Designing a minibinder against Immunity MXAN-0049 protein domain-containing protein

The target is Immunity MXAN-0049 protein domain-containing protein.

Target sequence: MKWYHVIRYGNPVDNPYVAGTGDLIGVEEEDLWSGKPMANWHEAAWIKAETPEDDGEPDDALQSYLHPPIYSARLRQALEAMGITGIQWLPIHVLRPDGTEIPGYAIANIVNLVEGALDLERSDYDVYPPDYFLPERVGKVRGIRIPVLRAEKLKGLDIVRLAEARAAFYVSERFKDAFEQAGCTGHSFCEVEVVGE

Starting binder sequence: SEYELSFEDFSLEELYEEEEEQGGFYDVDELSPSQFDDFDQFQEFIEEEFEDGYLSPLSAFFLLARYAKKNGVPNDEMVEFFRELLESRQ

Co-folded model of the target and the binder:
């Protein structure tokens, strides 16, 4: 089965709403890409979305200053209809500058944090050097030019973060098909090599 | 907000076009803006990762916007820094 690196900002509508900042009400943004489900999520959490022009449209994968993806009701329904799991849905109020809501959005908290899926022997990647000024990063993955994933670690999954490099996330062909068949916008997909099939 | 970068200061269309062209190379925003001791350390990180090719212009823009909101950095200061950053890629 094919797997893809998700380009979080790819394939936007022509004049996108971009969600800026808001109030997650006692939640640090960093916890939303930890690979762990949120125990408490406040129903009043909100984020403001703006557009360069007056007649903007929101993407289904919302353009956002927040690192975790924020998905429309349409995209959520397409993923659920495909039977895709591994997402904790955290409703968030996306507010226009005039205070009205763009309804139906939720943060997609990806809870599949997979260890050992990145094939470090075959991947082209860099690590932080020994003299890096942030010592807690030394030896960790700094960037991946060409990711290679291990099929055995992806079995039965459709959306994952990698324990070795959590900033990016990867999706199955099933996810990509659900996204595209629903006509969704706001992500593009770059096929990655999967070994051990 | 005075501490939030805005689209009016930069051509986001150009930044999005560059992001689509970059392909394959994943950014470093696993690092939380709150992990930095101060703005000088944050700027050093952004400059180093951008110069070395680990941050795209769009990723750097959004990371700066998150930092400004969380830490109360004046918008004019962040705009000047980002403009200088983009000029350095020449």
């Amino acid at each position: 089965m094919k797997w893809y690196h998700v380009i979080r900002y790819g394939n936007p509508v022509d004049n996108p709403y971009v969600a800026g900042t808001g109030d997650l009400i006692g939640v640090e943004e960093e916890d939303l890409w930890s690979g762990k489900p949120m125990a408490n999520w406040h129903e009043a959490a909100w984020i403001k979305a703006e557009t360069p022009e007056d007649d903007g449209e929101p993407d289904d994968a919302l353009q956002s200053y927040l690192h975790p993806p924020i998905y429309s009701a349409r995209l959520r329904q397409a993923l659920e209809a495909m039977g895709i799991t591994g997402i904790q849905w955290l409703p968030i109020h996306v507010l226009r500058p005039d205070g009205t809501e763009i309804p139906g959005y939720a943060i997609a908290n990806i809870v599949n944090l997979v260890e050992g899926a990145l094939d470090l022997e075959r991947s082209d990647y860099d690590v932080y050097p020994p003299d890096y000024f942030l010592p807690e990063r030394v030896g960790k993955v700094r960037g991946i030019r060409i990711p290679v994933l291990r099929a055995e670690k992806l079995k039965g999954l459709d959306i994952v973060r990698l324990a070795e490099a959590r900033a990016a996330f990867y999706v199955s062909e099933r996810f990509k098909d659900a996204f595209e068949q629903a006509g969704c916008t706001g992500h593009s997909f770059c096929e990655v090599e999967v070994v051990g099939e | 907000s005075e501490y939030e970068l805005s689209f009016e200061d930069f051509s986001l269309e150009e930044l999005y076009e560059e992001e689509e062209e970059q392909g394959g190379f994943y950014d470093v925003d696993e690092l939380s803006p709150s992990q930095f001791d101060d703005f000088d350390q944050f700027q050093e990180f952004i400059e180093e990762e951008f110069e070395d090719g680990y941050l795209s212009p769009l990723s750097a823009f959004f990371l700066l916007a998150r930092y400004a909101k969380k830490n109360g950095v004046p918008n004019d200061e962040m705009v000047e820094f980002f403009r200088e950053l983009l000029e350095s890629r020449q």

The structures and the changes in binding described here are all predictions from a computational model; none was observed in an experiment.

With the starting design as the template, one candidate carries two edits in helix 3, Leu64 to Ile and Lys69 to Ala. Predicted affinity is much the same, and the template stays as it is. Neither Leu64 nor its replacement touches the target. Lys69 rests against the target's Thr21, and Ala69 gives that up. The modest effect may reflect how alike leucine and isoleucine are, and how little Lys69 contributes here.

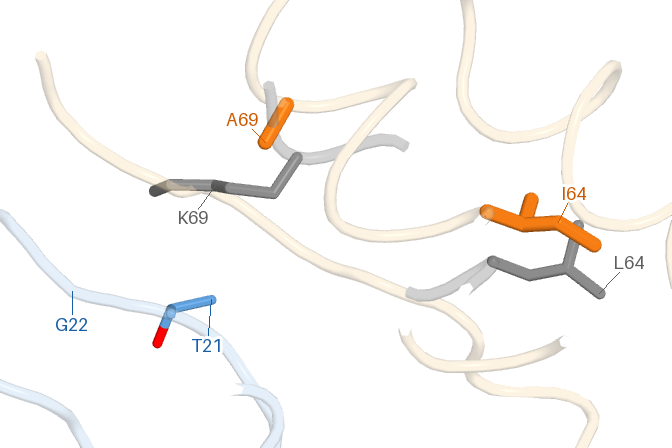
Close-up of Lys69 to Ala and Leu64 to Ile near the target's Thr21 and Gly22, with the old side chains gray, the new ones orange and the target's residues blue. Dashes in these pictures mark polar contacts in a single prediction; a bond that most other predictions lack is treated as absent in the text.

Another candidate combines Glu49 to Asn in helix 2 with Arg66 to Gly in helix 3. Predicted affinity is about level with the template, which is kept. Glu49 hydrogen-bonds to the target's Tyr132 and forms a salt bridge with its Arg142; Asn49 hydrogen-bonds to both. Gly66 loses a salt bridge to the target's Glu29 and contact with its Tyr65. Asparagine is still polar, which may be why position 49 tolerates the edit.

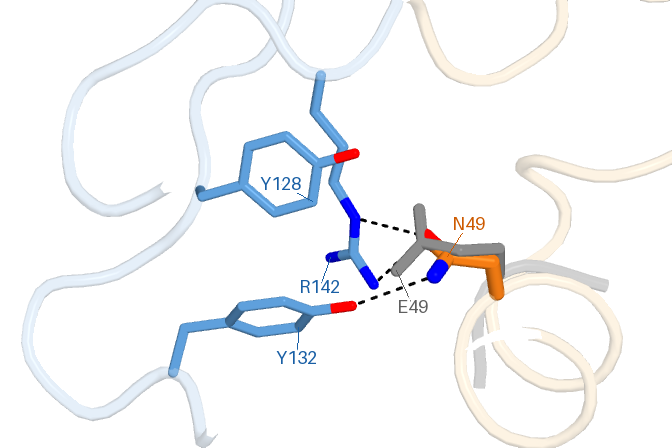
Close-up of Glu49 to Asn near the target's Tyr128, Tyr132 and Arg142.

Next come two neighboring loop edits, Phe25 to Tyr and Tyr26 to Phe. Predicted affinity hardly moves, so the template is unchanged. Phe25 only grazes the target's Ile144 and Arg145, while Tyr25 grazes its His5. Tyr26 sits against the target's Ile144, and Phe26 covers both Ile144 and Arg145. Both positions remain aromatic, which probably explains the small effect.

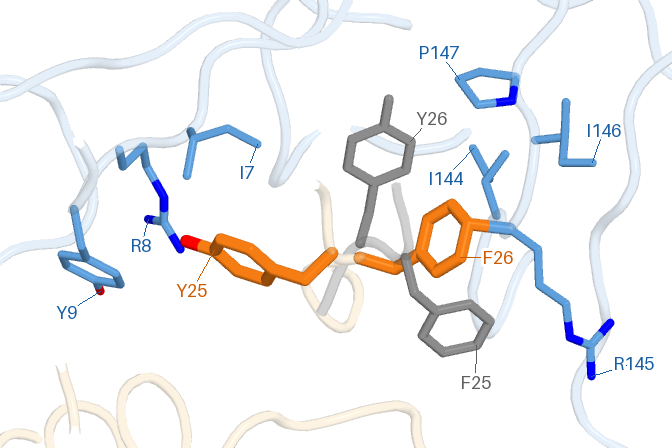
Close-up of Tyr26 to Phe and Phe25 to Tyr near the target's Ile7, Arg8, Tyr9, Ile144, Arg145, Ile146 and Pro147.

The following candidate has Leu5 to Phe in a loop and Glu20 to Asn in helix 1. Its predicted affinity is nearly the same as the template's, and neither edit is carried forward. Leu5's backbone hydrogen bond to the target's Tyr65 disappears, leaving Phe5 with a light touch there. Glu20's side chain hydrogen-bonds to the backbone of the target's Asn11; Asn20 makes no lasting contact, perhaps because it is shorter.

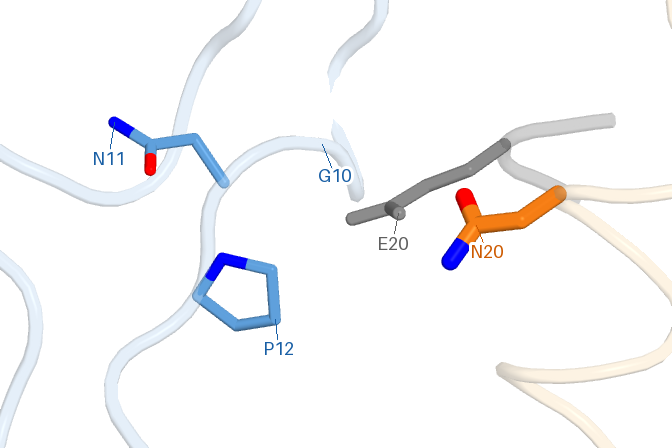
Close-up of Glu20 to Asn near the target's Gly10, Asn11 and Pro12.

Asp27 to Glu and Ser34 to Asn, both in loops, are tried together. Predicted affinity is higher, and both edits enter the template. Residue 27 still makes only light contact, now with the target's Ala167 and Ala168. Ser34 grazes the target's Glu30, whereas Asn34 rests against it and hydrogen-bonds to both Glu28 and Glu30. Asparagine's larger polar side chain may help it reach them, though the pair cannot show which edit matters.

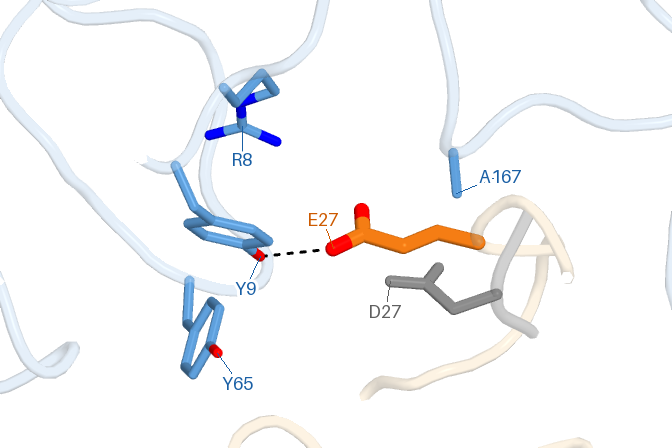
Close-up of Asp27 to Glu near the target's Arg8, Tyr9, Tyr65 and Ala167.

From this new template, a candidate takes Glu19 to Ser in helix 1 and Leu31 to Val in a loop. Predicted affinity is higher, and the template now includes both. Residue 19 has no lasting target contact before or after. Leu31 lightly touches the target's Trp33; Val31 lightly touches Trp33 and Arg137. Nearby, the binder's Asp29 gains a backbone hydrogen bond to Arg137. These small changes do not clearly account for the gain.

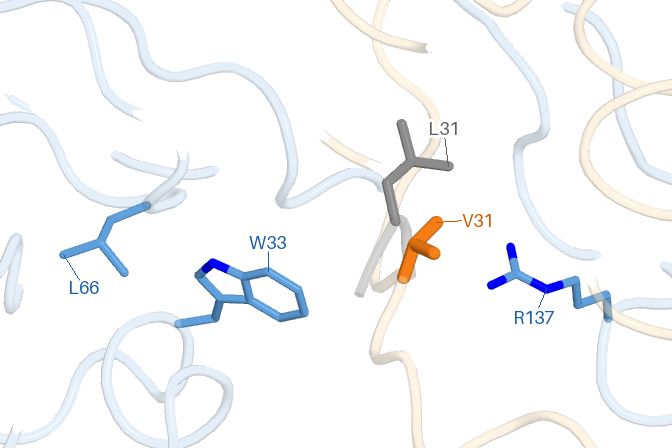
Close-up of Leu31 to Val near the target's Trp33, Leu66 and Arg137.

The next pair is Tyr26 to Trp in the loop and Asp52 to Glu in helix 2. Predicted affinity is higher, and both edits join the template. Tyr26 has only a light touch on the target's Ile144, while Trp26 lies against Gly143, Ile144 and Arg145. Asp52's salt bridge with the target's Arg142 weakens to a passing contact in Glu52. Tryptophan's larger aromatic surface may outweigh that loss.

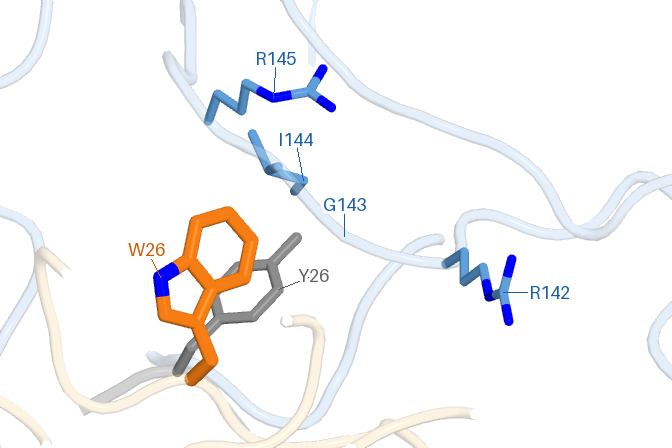
Close-up of Tyr26 to Trp near the target's Arg142, Gly143, Ile144 and Arg145.

Glu20 to Ala in helix 1 is now paired with Trp26 to Tyr in the loop. Predicted affinity is lower, and the template keeps Glu20 and Trp26. Residue 20 has no lasting contact either way. Tyr26 still covers the target's Gly143, Ile144 and Arg145, and even adds a hydrogen bond to Arg145. Tyrosine's smaller aromatic surface may contribute, but several helix 1 contacts with the target also vanish.

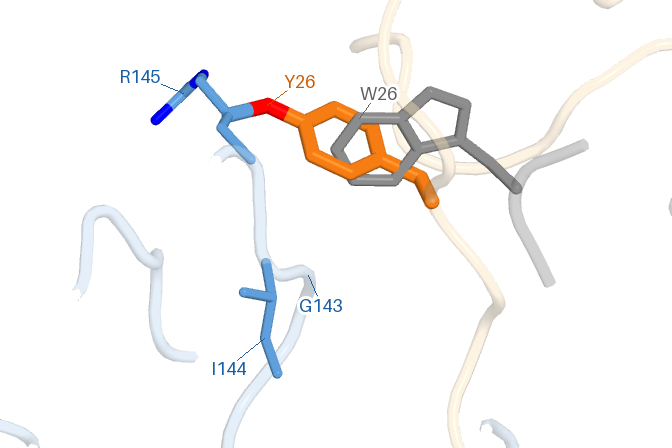
Close-up of Trp26 to Tyr near the target's Gly143, Ile144 and Arg145.

A further candidate brings Asp29 to Pro in a loop and Phe45 to Asn in helix 2. Predicted affinity is much lower, and the template stands. Asp29's backbone hydrogen-bonds to the target's Arg137, and its side chain hydrogen-bonds to the backbone of Arg166 and Ala167. Pro29 merely grazes His67. Phe45 covers the target's Tyr132, Phe133, Leu134 and Arg137; Asn45 keeps Phe133 and hydrogen-bonds to Tyr132. Proline's nonpolar side chain cannot replace aspartate's hydrogen bonds, a likely part of the loss.

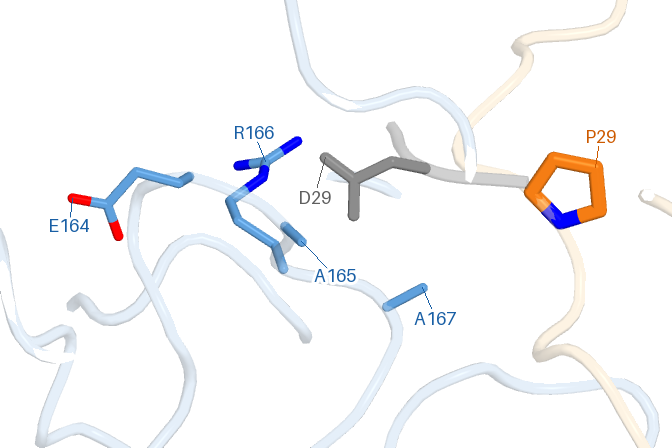
Close-up of Asp29 to Pro near the target's Glu164, Ala165, Arg166 and Ala167.

Phe25 to Tyr and Trp26 to Tyr are then made side by side in the loop. Predicted affinity is lower, leaving the template as before. Phe25 now lies against the target's Ile7 and Tyr9; Tyr25 exchanges Tyr9 for His5. Tyr26 keeps Trp26's three target neighbors. The binder also shifts on the target, losing contacts from Glu4, Phe7 and Tyr16. The smaller ring at position 26 may again matter, but the shift blurs the cause.

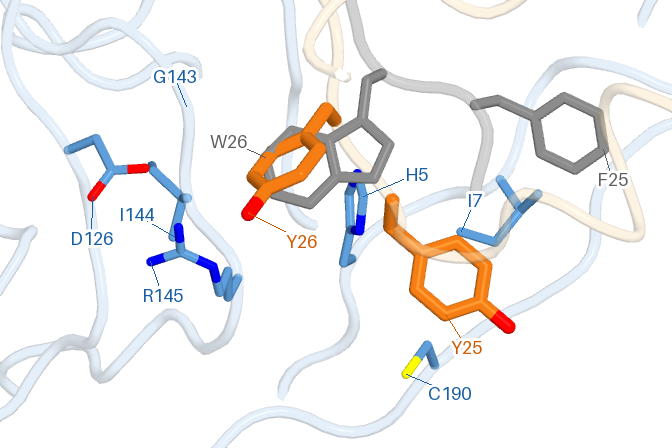
Close-up of Trp26 to Tyr and Phe25 to Tyr near the target's His5, Ile7, Asp126, Gly143, Ile144, Arg145 and Cys190.

Two loop edits to arginine follow, Glu30 to Arg and Tyr54 to Arg. Predicted affinity is much lower, and neither is kept. Glu30 forms a salt bridge with the target's Arg166; Arg30 instead sits near Arg166 and Lys140. Tyr54 hydrogen-bonds to the target's Asp126. Arg54 forms a salt bridge there but comes close to Arg142 and Arg145. The binder shifts as well. Repulsion between positive charges is a plausible reason.

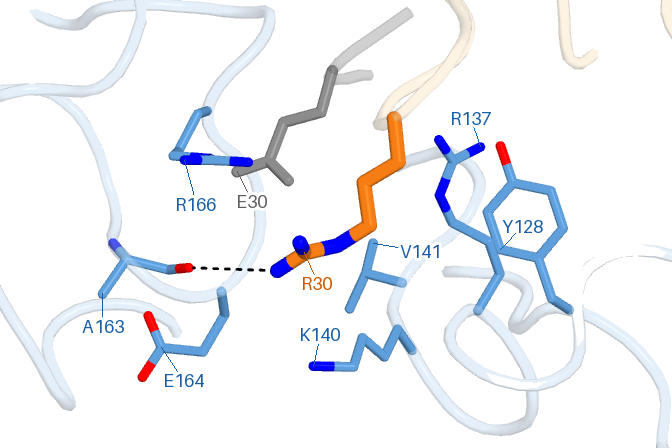
Close-up of Glu30 to Arg near the target's Tyr128, Arg137, Lys140, Val141, Ala163, Glu164 and Arg166.

Asp29 to Trp in the loop is combined with Phe62 to Asn in helix 3. Predicted affinity is lower, and the template does not change. Trp29 gives up Asp29's contacts with the target's Arg137 and residues 165 to 167, gaining a backbone hydrogen bond to His67 and contact with Gly143. Phe62 covers the target's Tyr9, Val18, Ser64 and Tyr65; Asn62 keeps Tyr65 and hydrogen-bonds to Tyr9 and Tyr17. Trading a large aromatic for a small polar group probably costs hydrophobic contact.

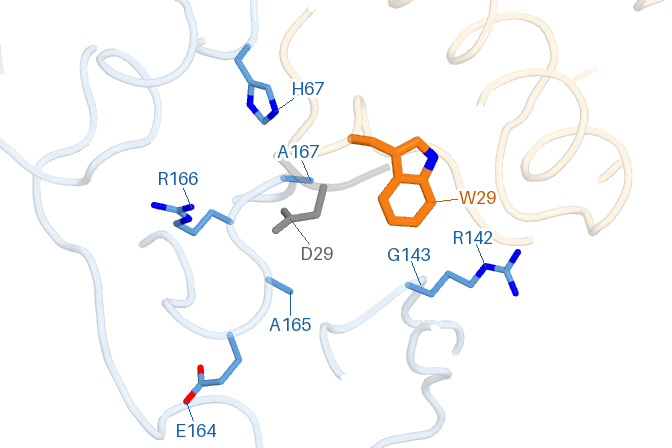
Close-up of Asp29 to Trp near the target's His67, Arg142, Gly143, Glu164, Ala165, Arg166 and Ala167.

Another pair joins Glu48 to Lys in helix 2 with Phe62 to Leu in helix 3. Predicted affinity is lower, so the template remains. Glu48 touches the target's Tyr132 and forms a salt bridge with its Arg142; Lys48 touches Tyr132 and Phe133 without the salt bridge. Leu62 keeps the target's Tyr9 and Tyr65 but loses Val18 and Ser64. Lysine's positive charge cannot pair with Arg142, and leucine is smaller than phenylalanine, so either edit could contribute.

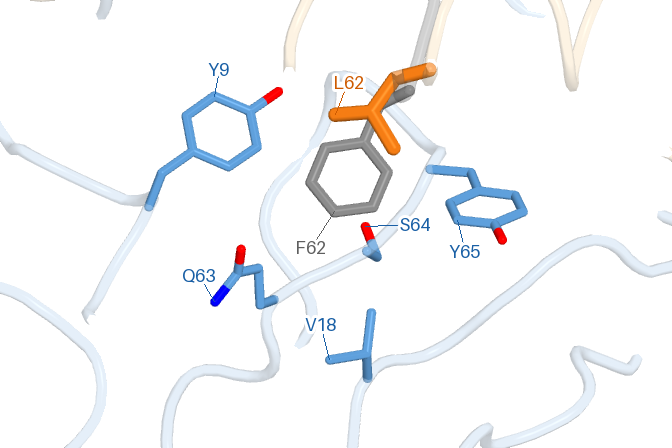
Close-up of Phe62 to Leu near the target's Tyr9, Val18, Gln63, Ser64 and Tyr65.

Helix 2 takes both edits in the next candidate, Phe45 to Trp and Glu49 to Thr. Predicted affinity is much lower, and the template is retained. Trp45 keeps the target's Tyr132 and Leu134 but loses Phe133 and Arg137. Thr49 only grazes Tyr132 and Arg142, where Glu49 has a hydrogen bond and a salt bridge. Threonine's shorter side chain may be unable to restore those polar contacts.

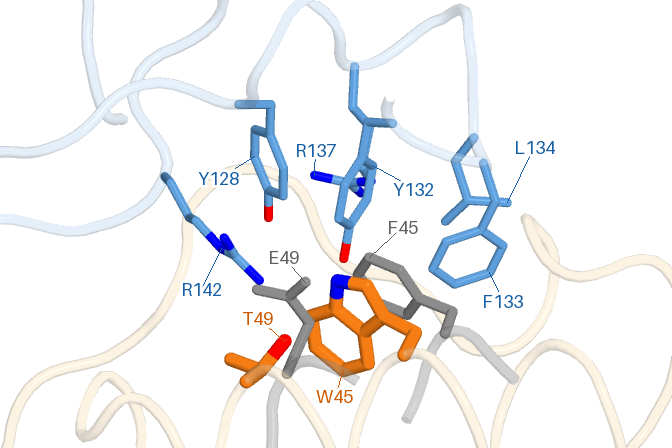
Close-up of Phe45 to Trp and Glu49 to Thr near the target's Tyr128, Tyr132, Phe133, Leu134, Arg137 and Arg142.

Glu49 to Ala in helix 2 is tested with Lys70 to Arg in helix 3. Predicted affinity is much lower, and the template is unaltered. Arg70 preserves Lys70's salt bridges with the target's Glu28 and Glu30, but Ala49 has no lasting target contact. Alanine's small nonpolar side chain cannot replace Glu49's hydrogen bond and salt bridge, which may explain much of the drop.

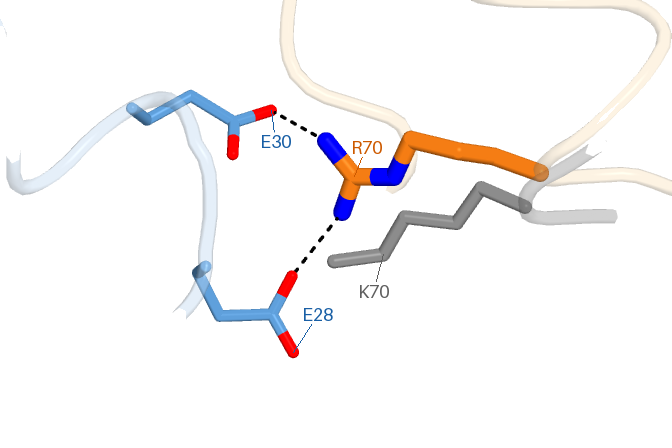
Close-up of Lys70 to Arg near the target's Glu28 and Glu30.

The best design overall is the template carrying Glu19 to Ser, Tyr26 to Trp, Asp27 to Glu, Leu31 to Val, Ser34 to Asn and Asp52 to Glu. Its predicted affinity is much higher than the starting design's.

Final binder sequence: SEYELSFEDFSLEELYEESEEQGGFWEVDEVSPNQFDDFDQFQEFIEEEFEEGYLSPLSAFFLLARYAKKNGVPNDEMVEFFRELLESRQ

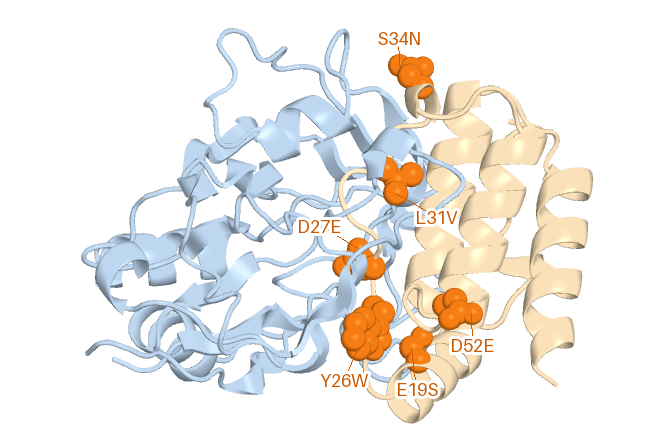
The whole final complex, with the target pale blue, the binder pale orange and the side chains that differ from the start shown as orange spheres.

For this target, the predictions favor a binder with aromatic side chains at three positions. Trp26 covers the target's Gly143, Ile144 and Arg145, and both returns to tyrosine score lower, each alongside another edit. Phe45 suits the patch around Tyr132, Phe133 and Leu134 better than asparagine or tryptophan, and Phe62 suits Tyr9, Val18 and Tyr65 better than asparagine or leucine, again only in paired tests.

Around these, the predictions favor acidic side chains facing the target's basic residues: Glu30 toward Arg166, and Glu48 and Glu49 toward Arg142. Position 49 seems to need a polar group that reaches Tyr132 and Arg142, since asparagine is tolerated in an earlier template while threonine and alanine accompany large losses. Asp29 appears valuable for its hydrogen bonds to Arg137, Arg166 and Ala167. At position 70, a positive charge matches Glu28 and Glu30, and arginine keeps those contacts.

What to avoid, on these predictions, is positive charge at positions 30, 48 and 54, proline or tryptophan at 29, and small or polar replacements for Phe45 and Phe62. Because every candidate carries two edits, these remain leads for single-edit tests, not settled rules.